The target is a two-component system response regulator from Burkholderiaceae.

Target sequence: MNRENKIKIVVADDRPVVLYGLQSWFESHERFSVSLCVRSTDQLLARLKIARYDLIVLSGGMEGAQADDFALLRALRDAYPQTPIVAFTDSTDAHVLADMQRAGAAGLVSMREEARAFERVCERVISGATEIVSPRIAACCDAAAAPAWFDASPDYDLVRMSVRQFLARI

Starting binder sequence: SEERLRRAKEEAADLFDRFFDSTDPDERAELVERFARVATANFSSAAVDEFFLVFARFLNAFSSRELFIIEDVHEEARQ

Modelled complex:
């Protein structure tokens, strides 16, 4: 598999900051490309009818957690059973998380993860694995399941430094 | 002008430091909103757009509520 045959990701979230963040995480990535970002269910469904993608990422409520309604997940599983779905969620409720999996999410990623953890989940689900969860999701269900390399806290020092450098430059 | 920008940068830096020092979700939400409003009121639109990308780069440092607040203030400023 050469670099020109990257795995194509479509991201659905109605918040531009999330779409840009995910694009930034995969910028120049060897295996993955965020090939499309859409801000609505209608846009997602329209584009899936005319183009093929290797992975769907749902967030911004489209994964169903807020409304406790997983109709979109189920519809995508039914219409595109060969395309794995990753839910990118801020939910920590084990019942909601299990419902996402039952509705068709092959992978769950916490919005609190660093890019590396998101990338690892994507690699597992592209390989055909299901019931894949990122470390913070695993911790919501069973703290003993978290990998040893898992860091529970974001690197706030890096974020602070980046903000300070930005403010100094402007 | 230059003095206004300097004071705004100092205020923004203070709000951001307090944000990262806080563990209270409601206080964090208030501080990030105040930060976003200081930035949109005092920085150029290009600088505000660039700073928005700093938040996007570090998604995992912010809750969904905090990201929603940042997006709302940014969108209001852009009309």
């Amino acid at each position: 598999m050469n670099r020109e045959n990257k795995i194509k990701i479509v991201v659905a979230d109605d918040r531009p900051v999330v779409l840009y963040g995910l694009q930034s995480w995969f910028e120049s990535h060897e295996r993955f490309s965020v090939s499309l970002c859409v801000r609505s269910t209608d846009q997602l469904l329209a584009r899936l009818k005319i183009a093929r993608y290797d992975l769907i990422v749902l967030s911004g409520g489209m994964e169903g957690a807020q409304a406790d309604d997983f109709a979109l997940l189920r519809a995508l599983r039914d219409a595109y059973p060969q395309t794995p779905i990753v839910a990118f969620t801020d939910s920590t409720d084990a019942h909601v998380l299990a419902d996402m999996q039952r509705a068709g999410a092959a992978g769950l990623v916490s919005m609190r993860e660093e890019a590396r953890a998101f990338e690892r989940v994507c690699e597992r689900v592209i390989s055909g694995a299901t019931e894949i969860v990122s470390p913070r999701i695993a911790a919501c269900c069973d703290a003993a399941a978290a990998p040893a390399w898992f860091d529970a806290s974001p690197d706030y020092d890096l974020v602070r430094m980046s903000v300070r450098q930005f403010l100094a430059r402007i | 002008s230059e003095e206004r920008l300097r004071r705004a940068k100092e205020e923004a830096a203070d709000l951001f430091d307090r944000f990262f020092d806080s563990t209270d979700p409601d206080e964090r939400a208030e501080l990030v909103e105040r930060f976003a409003r200081v930035a949109t009121a005092n920085f150029s639109s290009a600088a505000v757009d660039e700073f928005f990308l700093v938040f996007a780069r570090f998604l995992n440092a912010f809750s969904s509520r905090e990201l929603f607040i940042i997006e709302d203030v940014h969108e209001e400023a852009r009309q």

Every structure and every effect on binding described here is computed, not measured.

Could F51L give the starting binder a tighter hold on the target?

Result: Yes, a tighter hold is predicted. The starting design cannot be placed reliably on the target, whereas this variant settles with Leu51, in its third helix, against the target's Phe166. Leucine is still hydrophobic but smaller and more flexible, so it may fit where a ring does not. This variant becomes the running best.

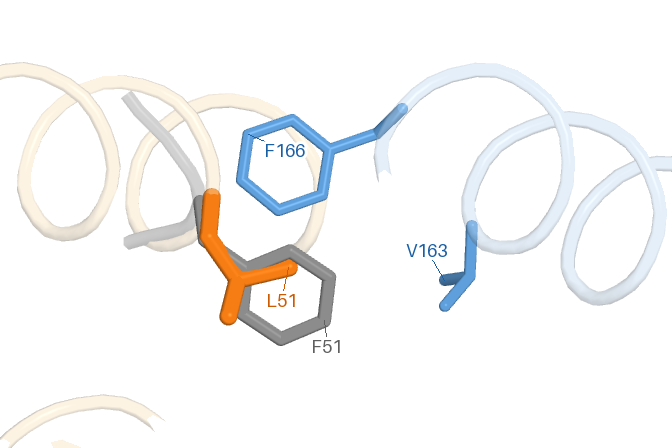
F51L beside target Val163 and Phe166, with the old side chain in gray, the new one in orange and target residues in blue. These views use one predicted model apiece and draw its polar contacts as dashes; some don't hold up in repeat predictions, and the text doesn't count them.

Is L5F+F16H harmful or helpful to the running best?

Result: Harmful, apparently, as predicted binding falls. In the binder's first helix, Leu5 only grazes target Ile170, while Phe16 rests on target Val159 and Val163. The variant has no dependable placement. Polar histidine may suit those valines poorly, but neither swap is tested alone, and both are dropped.

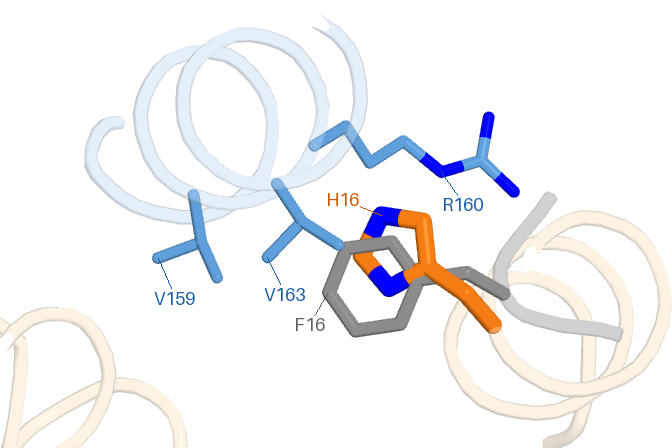
F16H with target Val159, Arg160 and Val163.

I am working through a panel of designs and would appreciate your view: does N60S make the binder stick better?

Result: No, it makes predicted binding worse. Asn60, in a binder loop, lies against the target loop at Arg112, Glu113 and Glu114. With serine, the binder's position becomes uncertain, perhaps because the shorter side chain cannot reach this polar stretch as well. Asn60 stays.

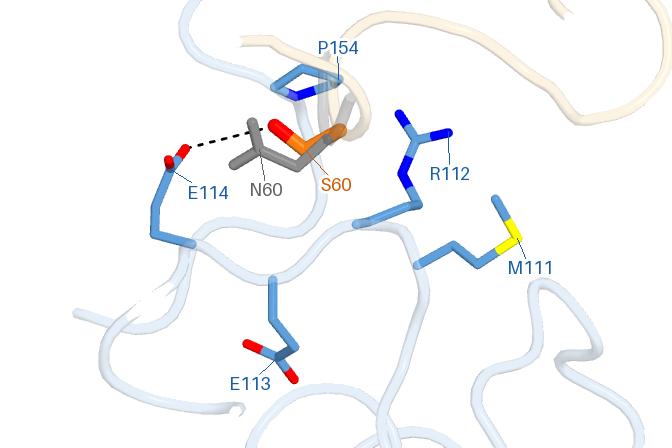
N60S near target Met111, Arg112, Glu113, Glu114 and Pro154.

Statement: F20W would impair recognition of the target. True?

Result: Not true; modelled recognition stays about steady. Phe20, in the binder's first helix, sits against target Tyr156, Val159 and Arg160. Tryptophan keeps these partners and adds a hydrogen bond to the Tyr156 backbone. Elsewhere, binder Phe35 reaches target Val163, while binder Ala61 leaves Tyr156. The gains and the loss may cancel, and the running best keeps Phe20.

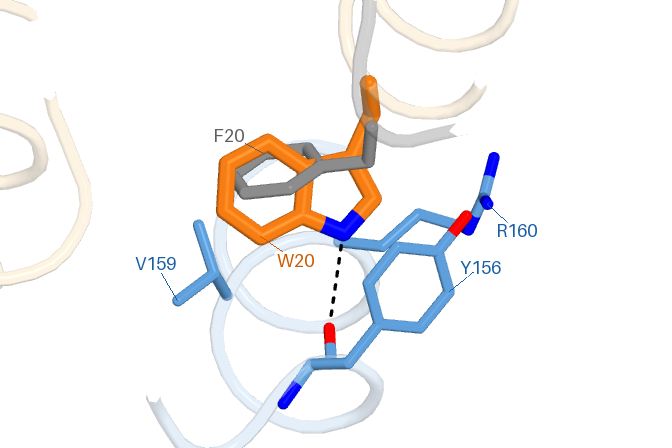
F20W with target Tyr156, Val159 and Arg160.

Weaker or stronger: the binder with E71F?

Result: Weaker, by prediction. Glu71, in the binder's fourth helix, touches target Pro16 and hydrogen-bonds to the backbone of target Val17. A phenylalanine side chain cannot make that bond, which may be why the variant finds no settled position. The swap is discarded.

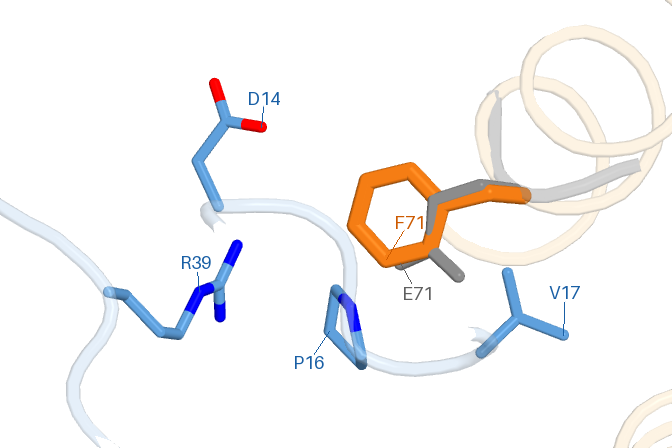
E71F, laid onto the earlier design's pose, with target Asp14, Pro16, Val17 and Arg39.

Say whether N60L hurts or helps binding to the target.

Result: It hurts predicted binding. Where the binder's Asn60 meets target Arg112, Glu113 and Glu114, leucine offers similar size without the polar amide, and the complex becomes doubtful. Taken with the serine variant, this suggests that both reach and polarity matter here. Asn60 is retained.

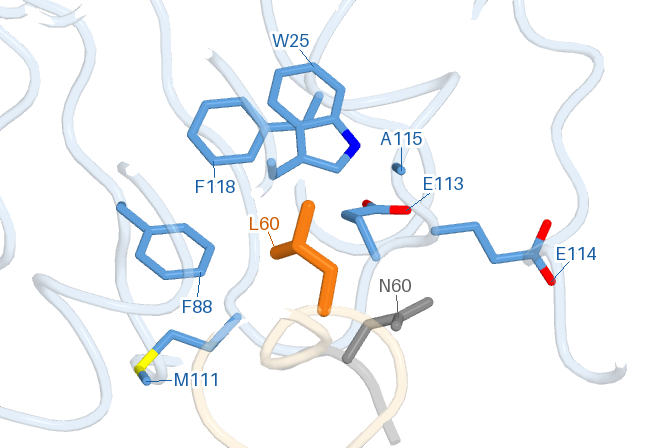
N60L among target Trp25, Phe88, Met111, Glu113 and Glu114.

Could R57L give the binder a tighter hold on the target?

Result: No, a looser hold is expected. Arg57, in the binder's third helix, hydrogen-bonds to target Ser24 and, through its own backbone, to target Trp25. Leucine cannot replace the side-chain bond, a possible reason why no reliable arrangement emerges. The running best is unchanged.

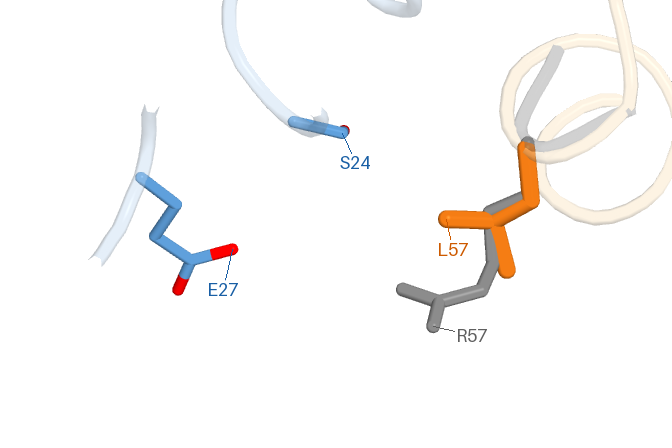
R57L near target Ser24 and Glu27.

Is E71D harmful or helpful?

Result: Helpful, apparently, with a large predicted gain. The binder's Asp71 keeps glutamate's contact with target Pro16 and its hydrogen bond to the Val17 backbone, and now also nestles against target Arg15 and Val17. Farther off, binder Phe35 meets target Val163 and binder Ala47 leaves target Ile170. The shorter acid may sit more snugly at the start of this target helix, where exposed backbone amides typically welcome a carboxylate. E71D joins F51L in the running best.

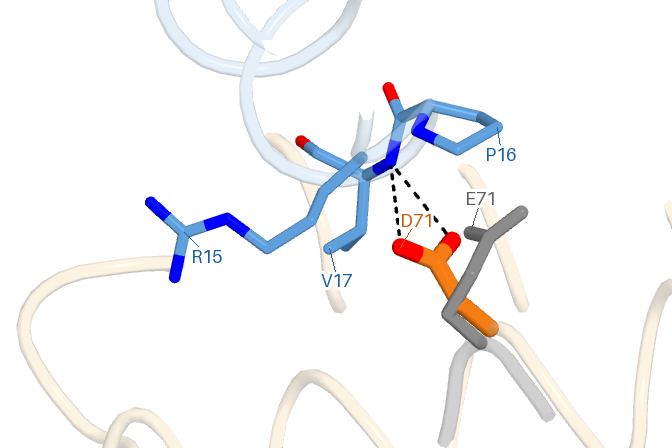
E71D with target Arg15, Pro16 and Val17.

I would value your view on this variant: does F43V make the binder stick better to the target?

Result: No, it makes computed binding far worse. From a binder loop, Phe43 covers a hydrophobic patch formed by target Phe166, Leu167 and Ile170. Valine is also hydrophobic but probably too small to span it, and the binder loses its well-defined placement. Phe43 stays.

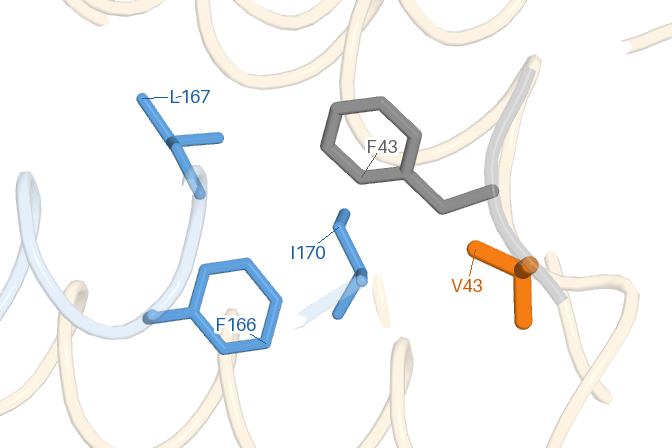
F43V, laid onto the earlier design's pose, with target Phe166, Leu167 and Ile170.

Statement: V54H+F58D would impair recognition of the target. True?

Result: True, predicted recognition is severely impaired. Val54, in the binder's third helix, only brushes target Ser162 and Val163; histidine hydrogen-bonds to Ser162 and lies against it and Phe166. In the following binder loop, Phe58 covers target Leu158, Val159 and Ser162, but aspartate keeps only Val159. Other contacts shift too, with binder Leu59 trading target Phe88 for Val17 and binder Asn60 losing target Trp25. Putting a charge on a largely hydrophobic surface plausibly outweighs the new bond, although the swaps are not separated. Neither is kept.

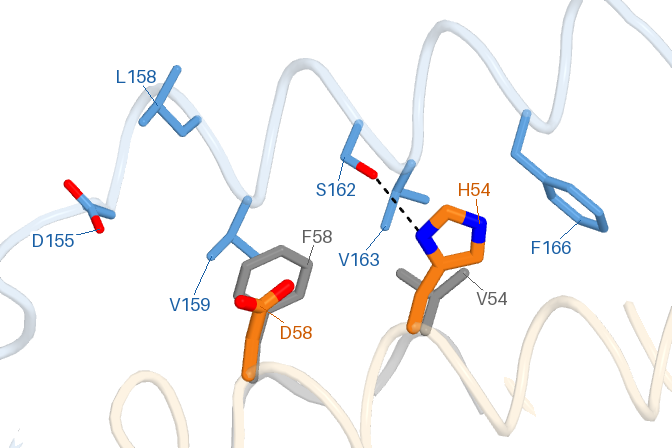
V54H+F58D with target Leu158, Val159, Ser162, Val163 and Phe166.

Weaker or stronger: the binder with D71M?

Result: Much weaker, as modelled. The binder's Asp71 fits against target Arg15, Pro16 and Val17 and bonds to the Val17 backbone. With methionine, no trustworthy complex forms, presumably because a long nonpolar side chain is a poor substitute for the short acid. Asp71 remains.

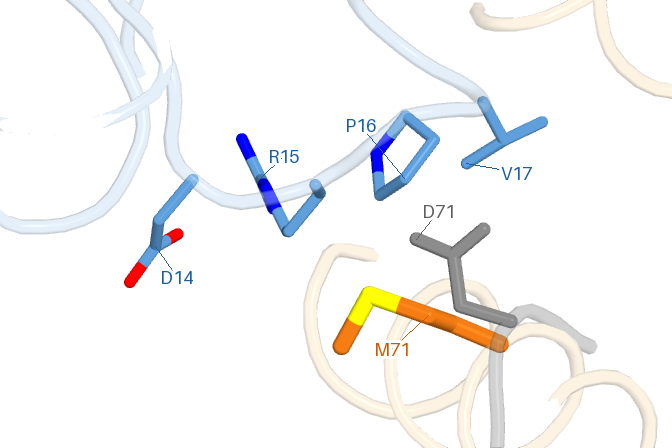
D71M near target Asp14, Arg15, Pro16 and Val17.

Say whether L59W+S64N hurts or helps binding to the target.

Result: It hurts predicted binding badly. The binder's loop residue Leu59 tucks among target Val18, Gly21, Trp25 and Phe88, and Ser64, in its fourth helix, hydrogen-bonds to target Asp90. The variant's placement is unresolved. Tryptophan may overfill the hollow, or asparagine may disturb the bond, but the blame cannot be divided. Both swaps are dropped.

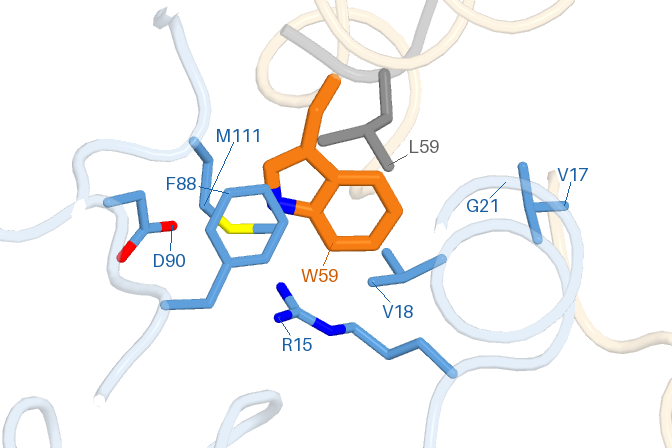
L59W among target Val17, Val18, Gly21, Phe88 and Asp90.

Could L51R give the binder a tighter hold on the target?

Result: No, the computed hold is far looser. The binder's Leu51 leans on target Phe166, and with arginine the binder no longer docks convincingly. Since phenylalanine also fares worse than leucine, this position seems to prefer a medium-sized aliphatic side chain to a ring or a long, charged one. Leu51 is retained.

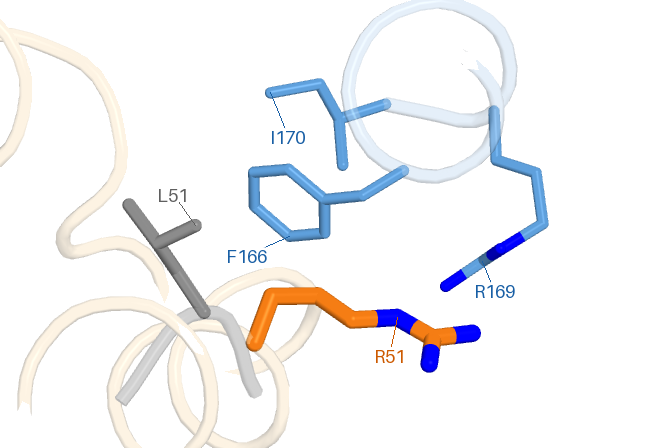
L51R, laid onto the earlier design's pose, with target Phe166, Arg169 and Ile170.

Is A47S+F55I harmful or helpful?

Result: Harmful, apparently, with a large predicted loss. In the binder's third helix, Ala47 touches target Phe166, whereas serine touches Ile170 instead. Binder Phe55 skims target Val17 and Val163, and isoleucine makes no lasting target contact. Binder Asn60 also loses target Trp25, although binder Val54, Leu59 and Ser64 gain contacts. These mixed changes do not readily explain so large a drop or single out either swap. The running best stands.

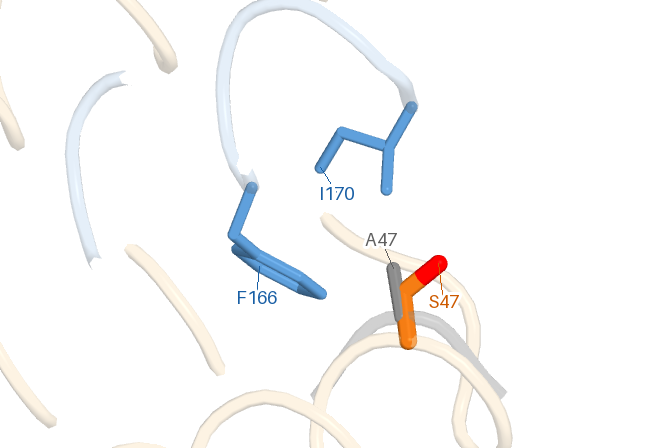
A47S with target Phe166 and Ile170.

I would appreciate your opinion here: does F52Y+F68Y make the binder stick better to the target?

Result: Yes, it improves predicted binding. Phe52, in the binder's third helix, lies against target Pro16, Val17 and Tyr20; tyrosine gives up Pro16 but adds a hydrogen bond to the Val17 backbone. Phe68, in the binder's fourth helix, has no consistent target partner, whereas tyrosine hydrogen-bonds to target Asp14 and rests against it and Arg15. Each added hydroxyl appears to find a polar partner without sacrificing the ring, though either swap could account for the gain. Both enter the running best.

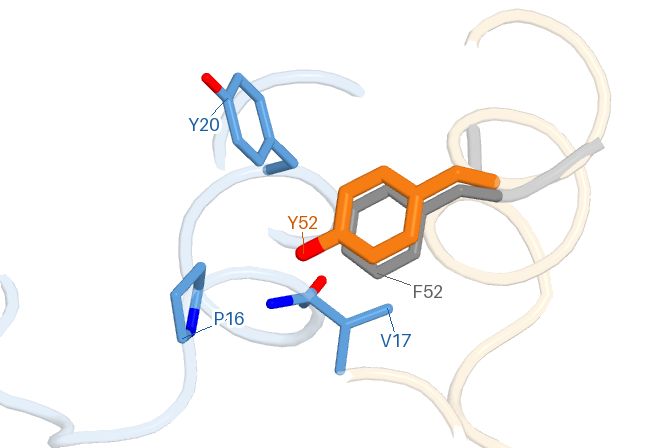
F52Y with target Pro16, Val17 and Tyr20.

Statement: D71G would impair recognition of the target. True?

Result: True, recognition is expected to suffer greatly. The binder's Asp71 meets target Pro16 and Val17 and bonds to the Val17 backbone, while glycine holds no stable target contact. Binder Ala47 also loses target Phe166, and binder Ala56 loses Val17. Removing the side chain likely removes an anchor, and glycine may loosen the helix as well. Asp71 stays.

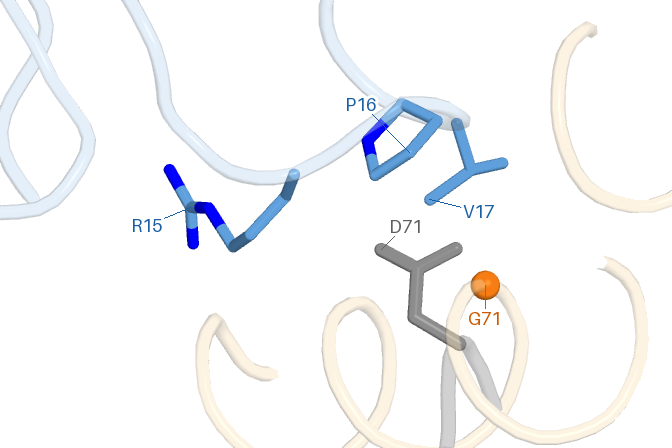
D71G near target Arg15, Pro16 and Val17.

Weaker or stronger: the binder with A56T?

Result: Weaker, according to the prediction. At this position in the binder's third helix, alanine and threonine both touch target Val17 and Tyr20, so the direct contacts do not explain the loss. Among the shifts elsewhere, binder Leu53 leaves Tyr20 and binder Leu59 trades target Phe88 for Val17. The bulkier, branched threonine may nudge its neighbours out of place. The swap is not kept.

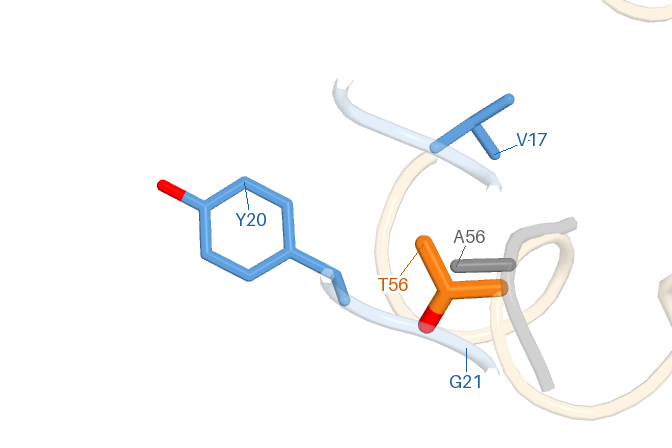
A56T with target Val17, Tyr20 and Gly21.

The best design overall carries F51L+F52Y+F68Y+E71D. It is predicted to bind far better than the start, and its interface is modelled with confidence.

Final binder sequence: SEERLRRAKEEAADLFDRFFDSTDPDERAELVERFARVATANFSSAAVDELYLVFARFLNAFSSRELYIIDDVHEEARQ

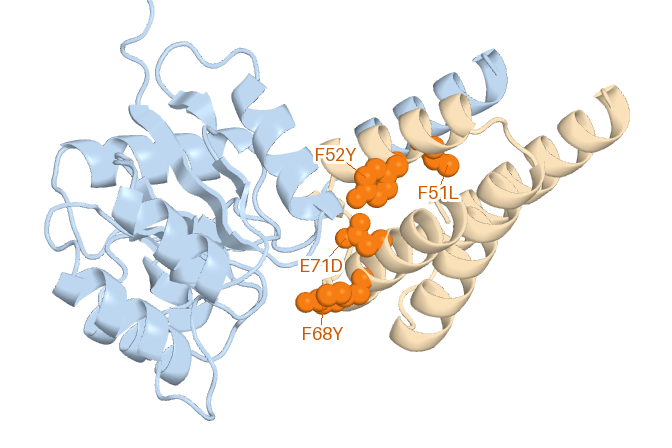
The whole final complex, with the target in pale blue, the binder in pale orange and the side chains that differ from the start as orange spheres.

The predictions favor a binder that covers the target's surface from Tyr156 to Ile170 with well-sized hydrophobic side chains. On the binder, that means leucine at 51, phenylalanine at 43 and an aromatic ring at 20, where tryptophan does about as well as phenylalanine. Binder Phe16 and Phe58 also appear worth keeping, though the evidence comes from paired swaps. Alongside, binder Asp17, Asp21 and Glu50 form modelled salt bridges with target arginines, which no variant tests.

Around the target's Asp14 to Trp25, the predictions favor close fit and well-placed hydrogen bonds. The clearest preference is a short acid at binder position 71, bonded to the target's Val17 backbone. Tyrosines at binder positions 52 and 68 help as a pair, and binder Ala56, Arg57 and Asn60 outperform the replacements tried, as do Leu59 with Ser64 and Ala47 with Phe55.

The predictions argue against a nonpolar residue or glycine at binder position 71, arginine or phenylalanine at 51, valine at 43, threonine at 56, and serine or leucine at 60. Less certainly, they also disfavor an acid at 58 and extra bulk at 59.